# Mutational analysis of a minibinder against a lytic transglycosylase

The surface covered by the binder was a largely helical patch on a lytic transglycosylase domain-containing protein from Betaproteobacteria. Methionine and leucine side chains gave it a nonpolar centre, bordered by a histidine and several arginines. A 77-residue minibinder lay across it with two helices.

Target sequence: MIDFTPLIQQCAPQVALATMQAVIRTESGFNPLAINVNGGNRLARQPNSPAEAISWAQWLIERGYSVDVGLMQINSANLRRLGLNAADAFEPCNNLKLGAAILTDNYRRTVKQGSRGDMALLRALSAYNTGDFERGMRNGYVHAVMRASRQTTSPANAIAPPLLGKRSASRTKPAHAVATPTPTTTTAAVSPHTAGSEIAGFNSISAF

Starting binder sequence: SEEEAEEEAEEADAKFLELYRDFQEFLDEMEEEEERLRRTGRATEEAAEERERLIDERWAQLLKAYEEYQRAMEAAA

A model of the two together, with the target as the first chain:
């Protein structure tokens, strides 16, 4: 098995290593070529090479399938919105950057709504799966990530909020009334599994 | 009042984190049991499957307790 620790630290330094590892384990089992088709169909097998993975994902996307690709299972709608192709997404560093950006944006948005510390992290994880700050707790996703986080052997690598200093931009300010009357995918949360409305400030993948 | 609603939301978050911390302590107990079984050569696949079931059940209990707390807070308002 390839050890992605150095690449995670290089490509996603804003997110705690343990958090990234837990999400990656939950999403793909550390398979950089993973493809999951949304909507009930399953591939008979997973691709065995980058070329095969890119070809299969491109073919599926062209036919209108919604697919999740790579280490952090980035959805094809996010790729389309950002003008990225399957090759971009299967490049491990790009995939990690995309997933970390989504998670960080989720964290930032829920903090703006008044969440703090660990609760903000849990809500950011919930939205990573569902686009909703609460639904991922009920559907078992947050539970799965937390279970995955305990597979590390180092107590220093506990899951933690994105690196925002000693205290995150916390609820020392009044909570923002940014919760719209719960429109689904546009409620300020971004999910790699559903179409996110936007990934603020993401434009750093040109090096790949 | 918006200020009261914000305080109630913070209190509900604190309650969830309390329950979550209890859940983490339960996970610690399960890991200690697993390690003890491994050290004594008594780790079995059946024991591991039962631990998984207990962990999932405890998470469901956490969510249920939180929902009951929220319902009780709504009724008291």
């Amino acid at each position: 098995m390839i050890d992605f620790t150095p690449l995670i630290q290089q490509c996603a330094p804003q997110v705690a290593l343990a958090t990234m590892q837990a999400v990656i384990r939950t999403e793909s089992g550390f398979n950089p070529l993973a493809i999951n088709v949304n909507g009930g169909n399953r591939l008979a097998r997973q691709p065995n090479s980058p070329a095969e993975a890119i070809s299969w994902a491109q073919w599926l996307i062209e036919r209108g399938y919604s697919v999740d690709v790579g280490l952090m299972q980035i959805n094809s709608a996010n790729l389309r919105r950002l003008g990225l192709n399957a090759a971009d997404a299967f490049e491990p560093c790009n995939n990690l950057k995309l997933g970390a950006a989504i998670l960080t944006d989720n964290y930032r948005r829920t903090v703006k709504q008044g969440s703090r510390g660990d609760m903000a992290l849990l809500r950011a994880l919930s939205a990573y799966n569902t686009g909703d700050f609460e639904r991922g707790m009920r559907n078992g996703y947050v539970h799965a990530v937390m279970r995955a986080s305990r597979q590390t052997t180092s107590p220093a690598n506990a899951i933690a909020p994105p690196l925002l200093g000693k205290r995150s931009a916390s609820r020392t300010k009044p909570a923002h009334a940014v919760a719209t009357p719960t429109p689904t995918t546009t409620t300020a949360a971004v999910s790699p599994h559903t179409a996110g409305s936007e990934i603020a400030g993401f434009n750093s993948i040109s090096a790949f | 009042s918006e200020e009261e609603a914000e305080e109630e939301a913070e209190e509900a978050d604190a309650k969830f984190l309390e329950l979550y911390r209890d859940f983490q302590e339960f996970l610690d107990e399960m890991e200690e049991e697993e390690e003890r079984l491994r050290r004594t050569g008594r780790a079995t696949e059946e024991a591991a499957e039962e631990r998984e079931r207990l962990i999932d059940e405890r998470w469901a209990q956490l969510l249920k307790a939180y929902e009951e707390y929220q319902r009780a807070m709504e009724a008291a308002a």

Initially, the binder's first helix placed Phe16, Leu17 and Tyr20 against a region that included target Met119, Leu122 and Met146, while its second helix met target His143 and Arg147. Each round mutated the reference, meaning the best binder so far, and was compared with it. All structures and binding effects described here were computed rather than measured.

## Round 1: Phe23→Tyr and Glu32→Ala

Phe23→Tyr and Glu32→Ala, both in the first helix, gave a predicted gain and entered the reference. Phe23 had rested against target His143; tyrosine kept that contact and added a hydrogen bond to the histidine. Position 32 had no lasting target contact before or after. The new hydroxyl was the likelier cause, although the pose shifted and neither mutation was tested alone.

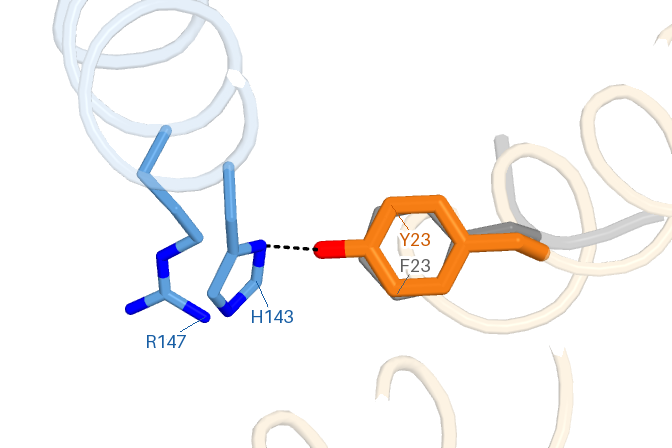
Phe23→Tyr beside target His143 and Arg147, with the old side chain gray, the new one orange and target residues blue. Dashes in these pictures mark polar contacts in a single prediction; the description keeps to bonds found in a majority of the models.

## Round 2: Glu35→Phe

Glu35→Phe left predicted binding essentially unchanged and was not retained. Neither side chain engaged the target from this first-helix position, so the added ring apparently had nothing to bury against. The pose moved, and binder Tyr23 lost its packing against target His143.

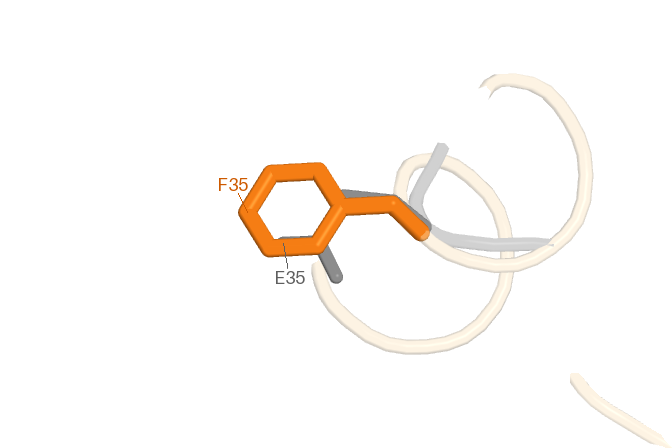
Glu35→Phe, with the old binder laid onto the new pose and no target residue close enough to draw.

## Round 3: Asp13→Glu

Asp13→Glu produced a large predicted gain and was carried forward. In the first helix, Asp13 had lain against target Met119 and formed a salt bridge with Arg123, whereas the longer glutamate only grazed target Arg116 and Met119.

The binder also repositioned. Its Tyr20 reached target Asp118, and its Tyr23 and Gln24 reached target Met146. It gave up the packing of Tyr23 against target His143, the salt bridge from Glu31 to target Arg150, and a hydrogen bond from Trp59 to the backbone of target Met137. Glutamate's own contacts did not explain the gain, which may have arisen from this rearrangement.

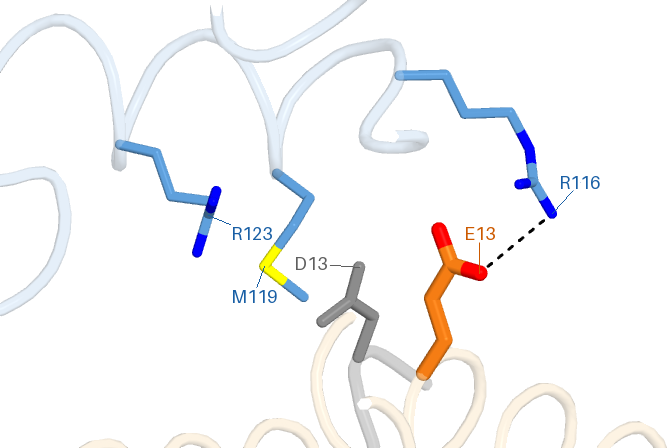
Asp13→Glu with target Arg116, Met119 and Arg123.

## Round 4: Leu27→Gln, Asp28→Asn and Glu31→Asn

With Leu27→Gln, Asp28→Asn and Glu31→Asn in the first helix, the design was about level by the score, and the reference stood. Leu27 had contacted target Met146 and Arg150; glutamine stayed against Arg150 and hydrogen-bonded to target Ser149 and the Met146 backbone. Asn28 lost aspartate's salt bridge to target Arg150 and merely brushed Pro155, while Asn31 turned a marginal contact with that arginine into packing and a hydrogen bond.

Elsewhere, binder Glu34 and Glu52 gained salt bridges to target Arg150, but Tyr23 lost its hydrogen bond to target His143. These and other exchanges seemed to cancel.

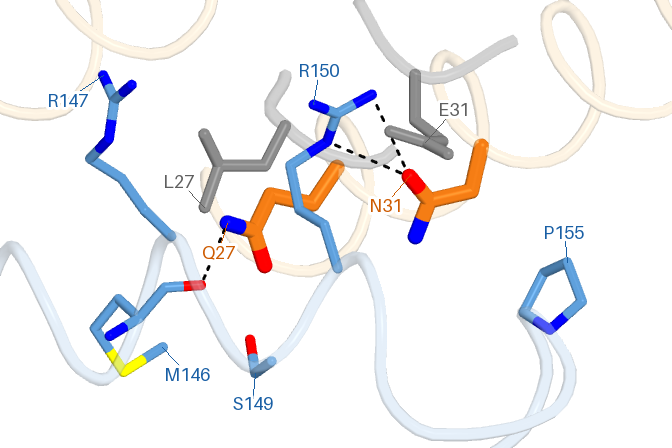
Leu27→Gln and Glu31→Asn with target Met146, Arg147, Ser149, Arg150 and Pro155.

## Round 5: Gln24→Leu

Gln24→Leu improved predicted binding and was kept. From the first helix, glutamine had leaned on target Met146; leucine instead met target Arg150, whose long aliphatic stem can support a nonpolar neighbour. Target His143 also regained packing from binder Tyr23 and a hydrogen bond from binder Asp56, so part of the benefit may have been indirect.

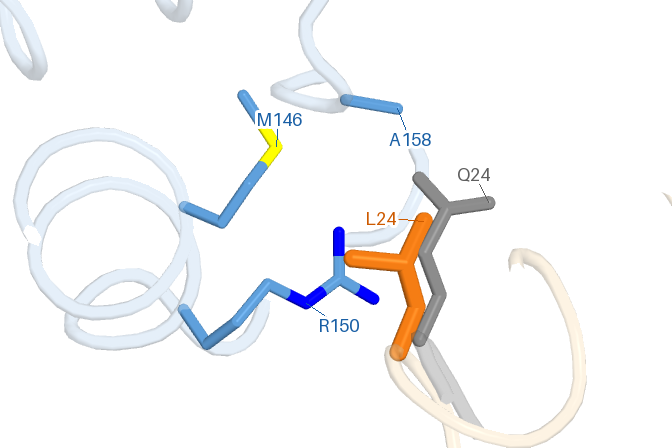
Gln24→Leu with target Met146, Arg150 and Ala158.

## Round 6: Glu35→Phe, Asp56→Glu and Tyr66→Phe

The design combining Glu35→Phe, Asp56→Glu and Tyr66→Phe was superior by the score and became the reference. Position 35 remained outside the interface. In the second helix, Glu56 preserved the hydrogen bond to target His143 and added a salt bridge to Arg147, plausibly through its longer reach.

Phe66 lost tyrosine's hydrogen bonds to target Arg123 and Glu134 but nestled among both residues, Met119 and Met137. Binder Gln70 acquired a hydrogen bond to target Arg123, while binder Glu74 came near the like charge of target Glu134. Given round 2, the second-helix mutations were the likelier contributors, though neither was isolated.

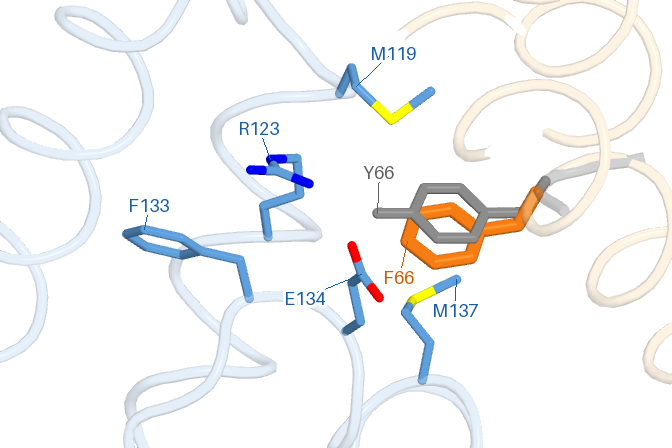
Tyr66→Phe with target Met119, Arg123, Phe133, Glu134 and Met137.

## Round 7: Glu25→Ala

Glu25→Ala brought no clear predicted gain or loss and was set aside. Neither residue held a target contact, suggesting that this first-helix charge mattered little to the interface.

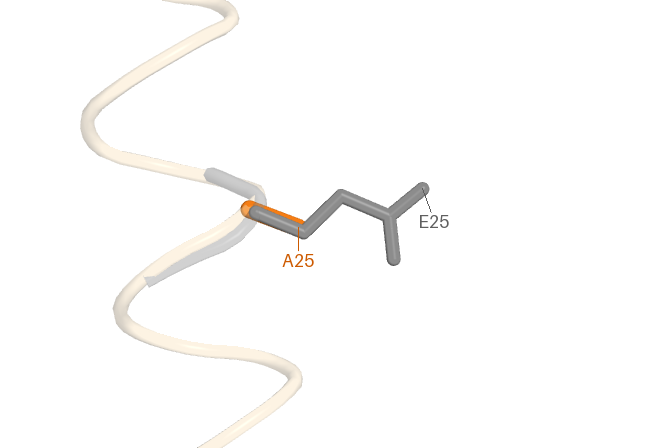
Glu25→Ala, with no target residue near enough to draw.

## Round 8: Glu13→Thr, Tyr20→Phe and Met73→Arg

Together, Glu13→Thr, Tyr20→Phe and Met73→Arg reduced predicted binding and were not adopted. By this stage, reference Glu13 formed a salt bridge with target Arg116; threonine made no persistent contact. Phe20 preserved tyrosine's packing against target Asp118, Leu122 and Met146.

In the second helix, Met73 had been free of the target, whereas arginine lay against target Gln113, hydrogen-bonded to its backbone and approached the positive charge of Arg123. The missing salt bridge or the new repulsion could have contributed, but this round could not separate the mutations.

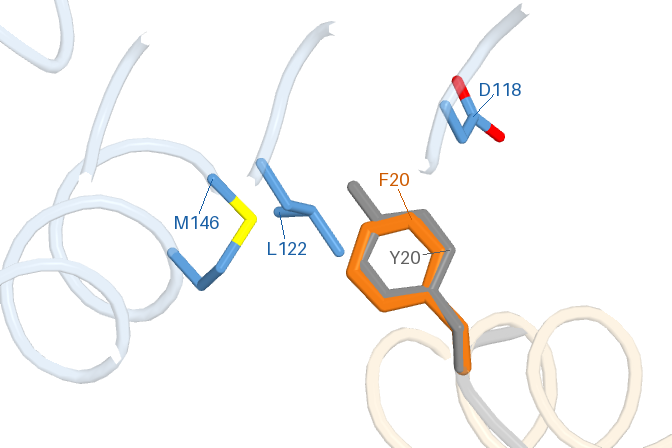
Tyr20→Phe with target Asp118, Leu122 and Met146, the old binder laid onto the new pose.

## Round 9: Met73→Arg

With Met73→Arg alone, predicted binding was effectively unchanged, and the reference kept methionine. Neither side chain maintained a target contact. The arginine interactions of round 8 did not recur, and this mutation by itself seemed insufficient to explain that loss.

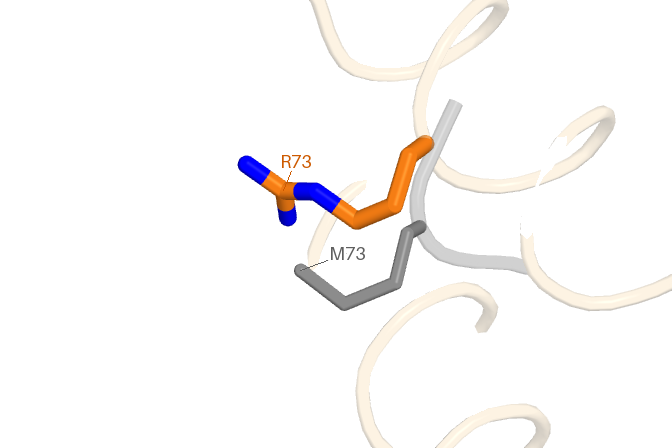
Met73→Arg, with no target residue within drawing distance.

## Round 10: Glu13→Thr

Glu13→Thr alone caused a large predicted loss and was rejected. The binder could not be placed reliably, leaving its new contacts unknown. A short, neutral threonine could not reproduce glutamate's salt bridge to target Arg116, and its β-branching suits helices poorly; either might have mattered. Why the loss was milder in round 8 remained unclear.

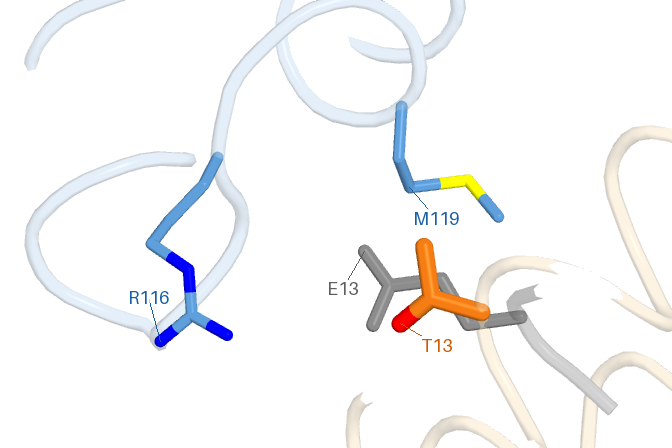
Glu13→Thr with target Arg116 and Met119.

## Round 11: Ile55→Asp, Trp59→His and Phe66→Leu

Ile55→Asp, Trp59→His and Phe66→Leu made the design far inferior by the score, and all were discarded. In the reference's second helix, Ile55 had rested on target Arg147, Trp59 had covered target Met137, Val142 and His143, and Phe66 had sat among target Met119, Arg123, Glu134 and Met137. No trustworthy pose emerged for the mutant. Removing so much nonpolar surface probably undermined the packing, although no single mutation could be blamed.

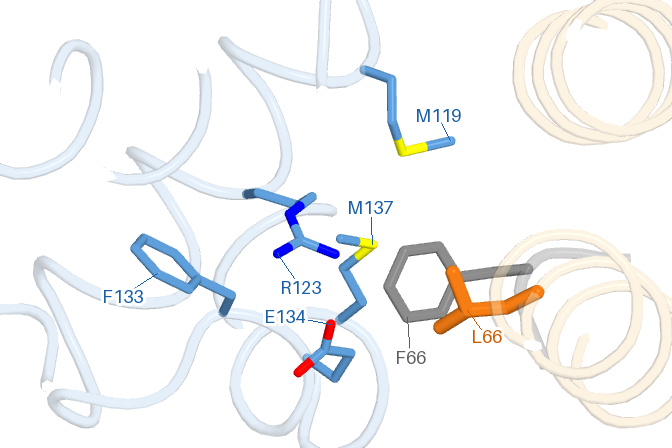
Phe66→Leu with target Met119, Arg123, Phe133, Glu134 and Met137.

## Round 12: Glu13→Thr and Gln70→Val

Pairing Glu13→Thr with Gln70→Val sharply reduced predicted binding, so the reference remained. Thr13 lacked the salt bridge to target Arg116. In the second helix, Gln70 had hydrogen-bonded to target Arg123 and Glu134, which the nonpolar valine scarcely reached. Binder Leu24 and Leu27 lost their respective contacts with target Arg150 and Met146, though Leu17 gained one with target Asp118. Because Glu13→Thr alone had produced a large loss, valine's own cost was unresolved.

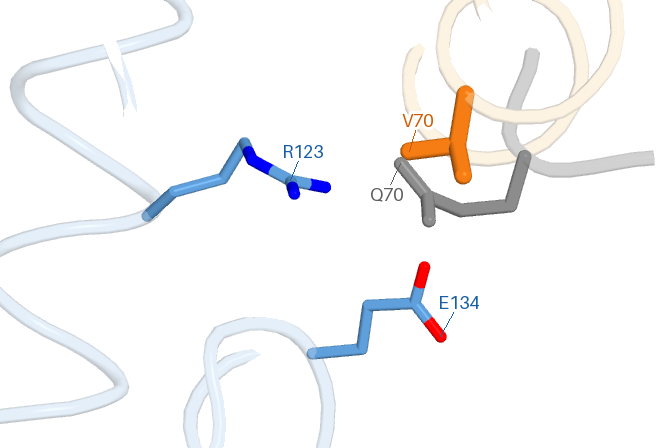
Gln70→Val with target Arg123 and Glu134.

## Round 13: Arg42→Glu

Arg42→Glu was roughly neutral by the score and was not carried forward. This binder loop position had no stable target contact with either charge, which probably explained its tolerance of the reversal.

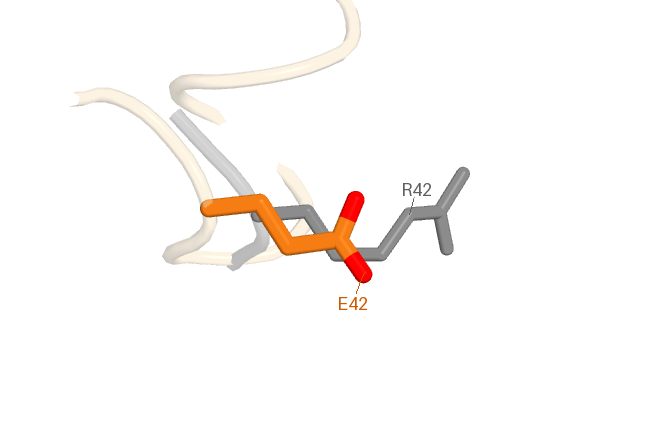
Arg42→Glu, with no target residue close enough to appear.

## Round 14: Glu13→Ile, Phe16→Leu and Leu63→Phe

Glu13→Ile, Phe16→Leu and Leu63→Phe gave a large predicted loss and were dropped. Previously, Glu13 had paired with target Arg116, Phe16 had pressed against target Met119 and Leu122, and second-helix Leu63 had met target Met137 and Arg138. The mutant's placement was too uncertain to assign contacts. Lost charge, reduced packing at position 16 and crowding at position 63 were all possible causes.

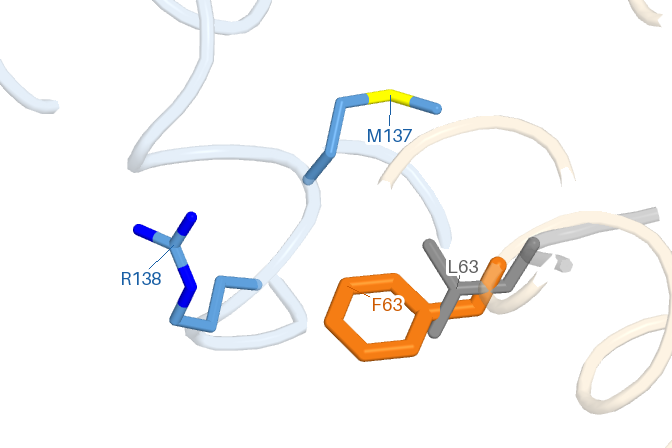
Leu63→Phe with target Met137 and Arg138.

## Round 15: Glu74→Lys

After Glu74→Lys, predicted binding stayed much the same, and the reference was retained. Near the end of the second helix, lysine replaced a like-charge approach to target Glu134 with a salt bridge. However, binder Glu67 now lay near that same target glutamate, perhaps offsetting the benefit.

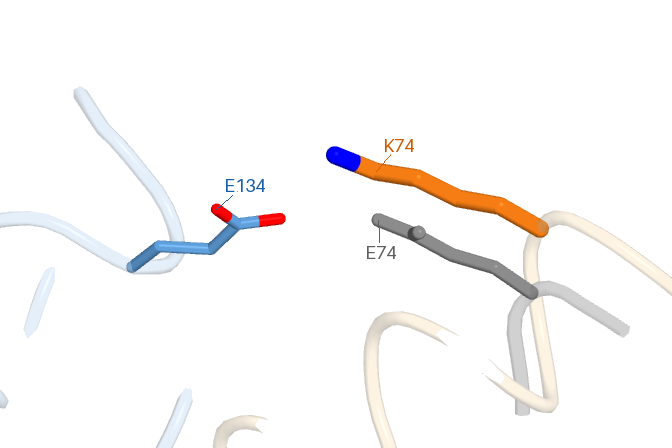
Glu74→Lys with target Glu134.

## The resulting design and the target's preferences

The best design was the reference established in round 6, far superior to the start by the score and with a confidently predicted interface. It carried Asp13→Glu, Phe23→Tyr, Gln24→Leu, Glu32→Ala, Glu35→Phe, Asp56→Glu and Tyr66→Phe.

Final binder sequence: SEEEAEEEAEEAEAKFLELYRDYLEFLDEMEAEEFRLRRTGRATEEAAEERERLIEERWAQLLKAFEEYQRAMEAAA

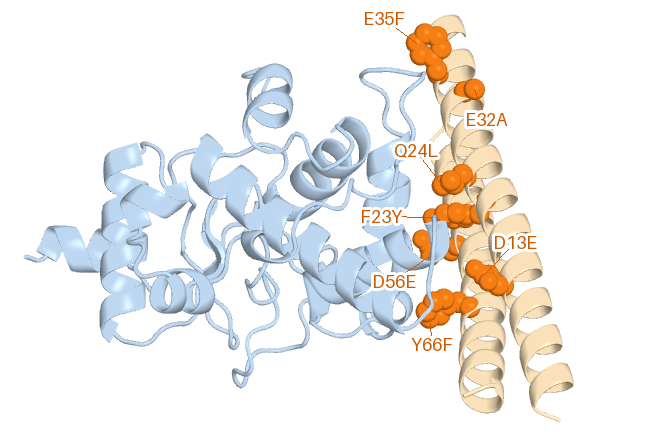
The whole final complex, with the target pale blue, the binder pale orange and side chains differing from the start as orange spheres.

The predictions favored designs with a broad aromatic and aliphatic face. Binder Phe16, Tyr20, Trp59, Leu63 and Phe66 collectively covered target Met119, Leu122, Met137, Val142 and Met146, while binder Leu24, Leu27 and Ile55 lay along target Arg147 and Arg150. Of these, only Leu24 was supported by a single mutation.

Around that face, they favored polar partners for the target's basic side chains. Glutamate at binder position 13, ultimately paired with target Arg116, had the clearest support, far outperforming both aspartate and threonine. Binder Tyr23 and Glu56, each introduced alongside other mutations, hydrogen-bonded to target His143, and binder Gln70 linked target Arg123 and Glu134. Acidic binder residues at positions 28, 52, 56 and 67 paired with target arginines, although Asp28 proved replaceable in one combination.

The predictions disfavored neutral, β-branched residues at binder position 13 and the joint replacement of Ile55, Trp59 and Phe66 with smaller or more polar side chains. They offered little reward for single mutations away from the interface, at positions 25, 35, 42 and 73, or for new polar contacts that came with a cost elsewhere.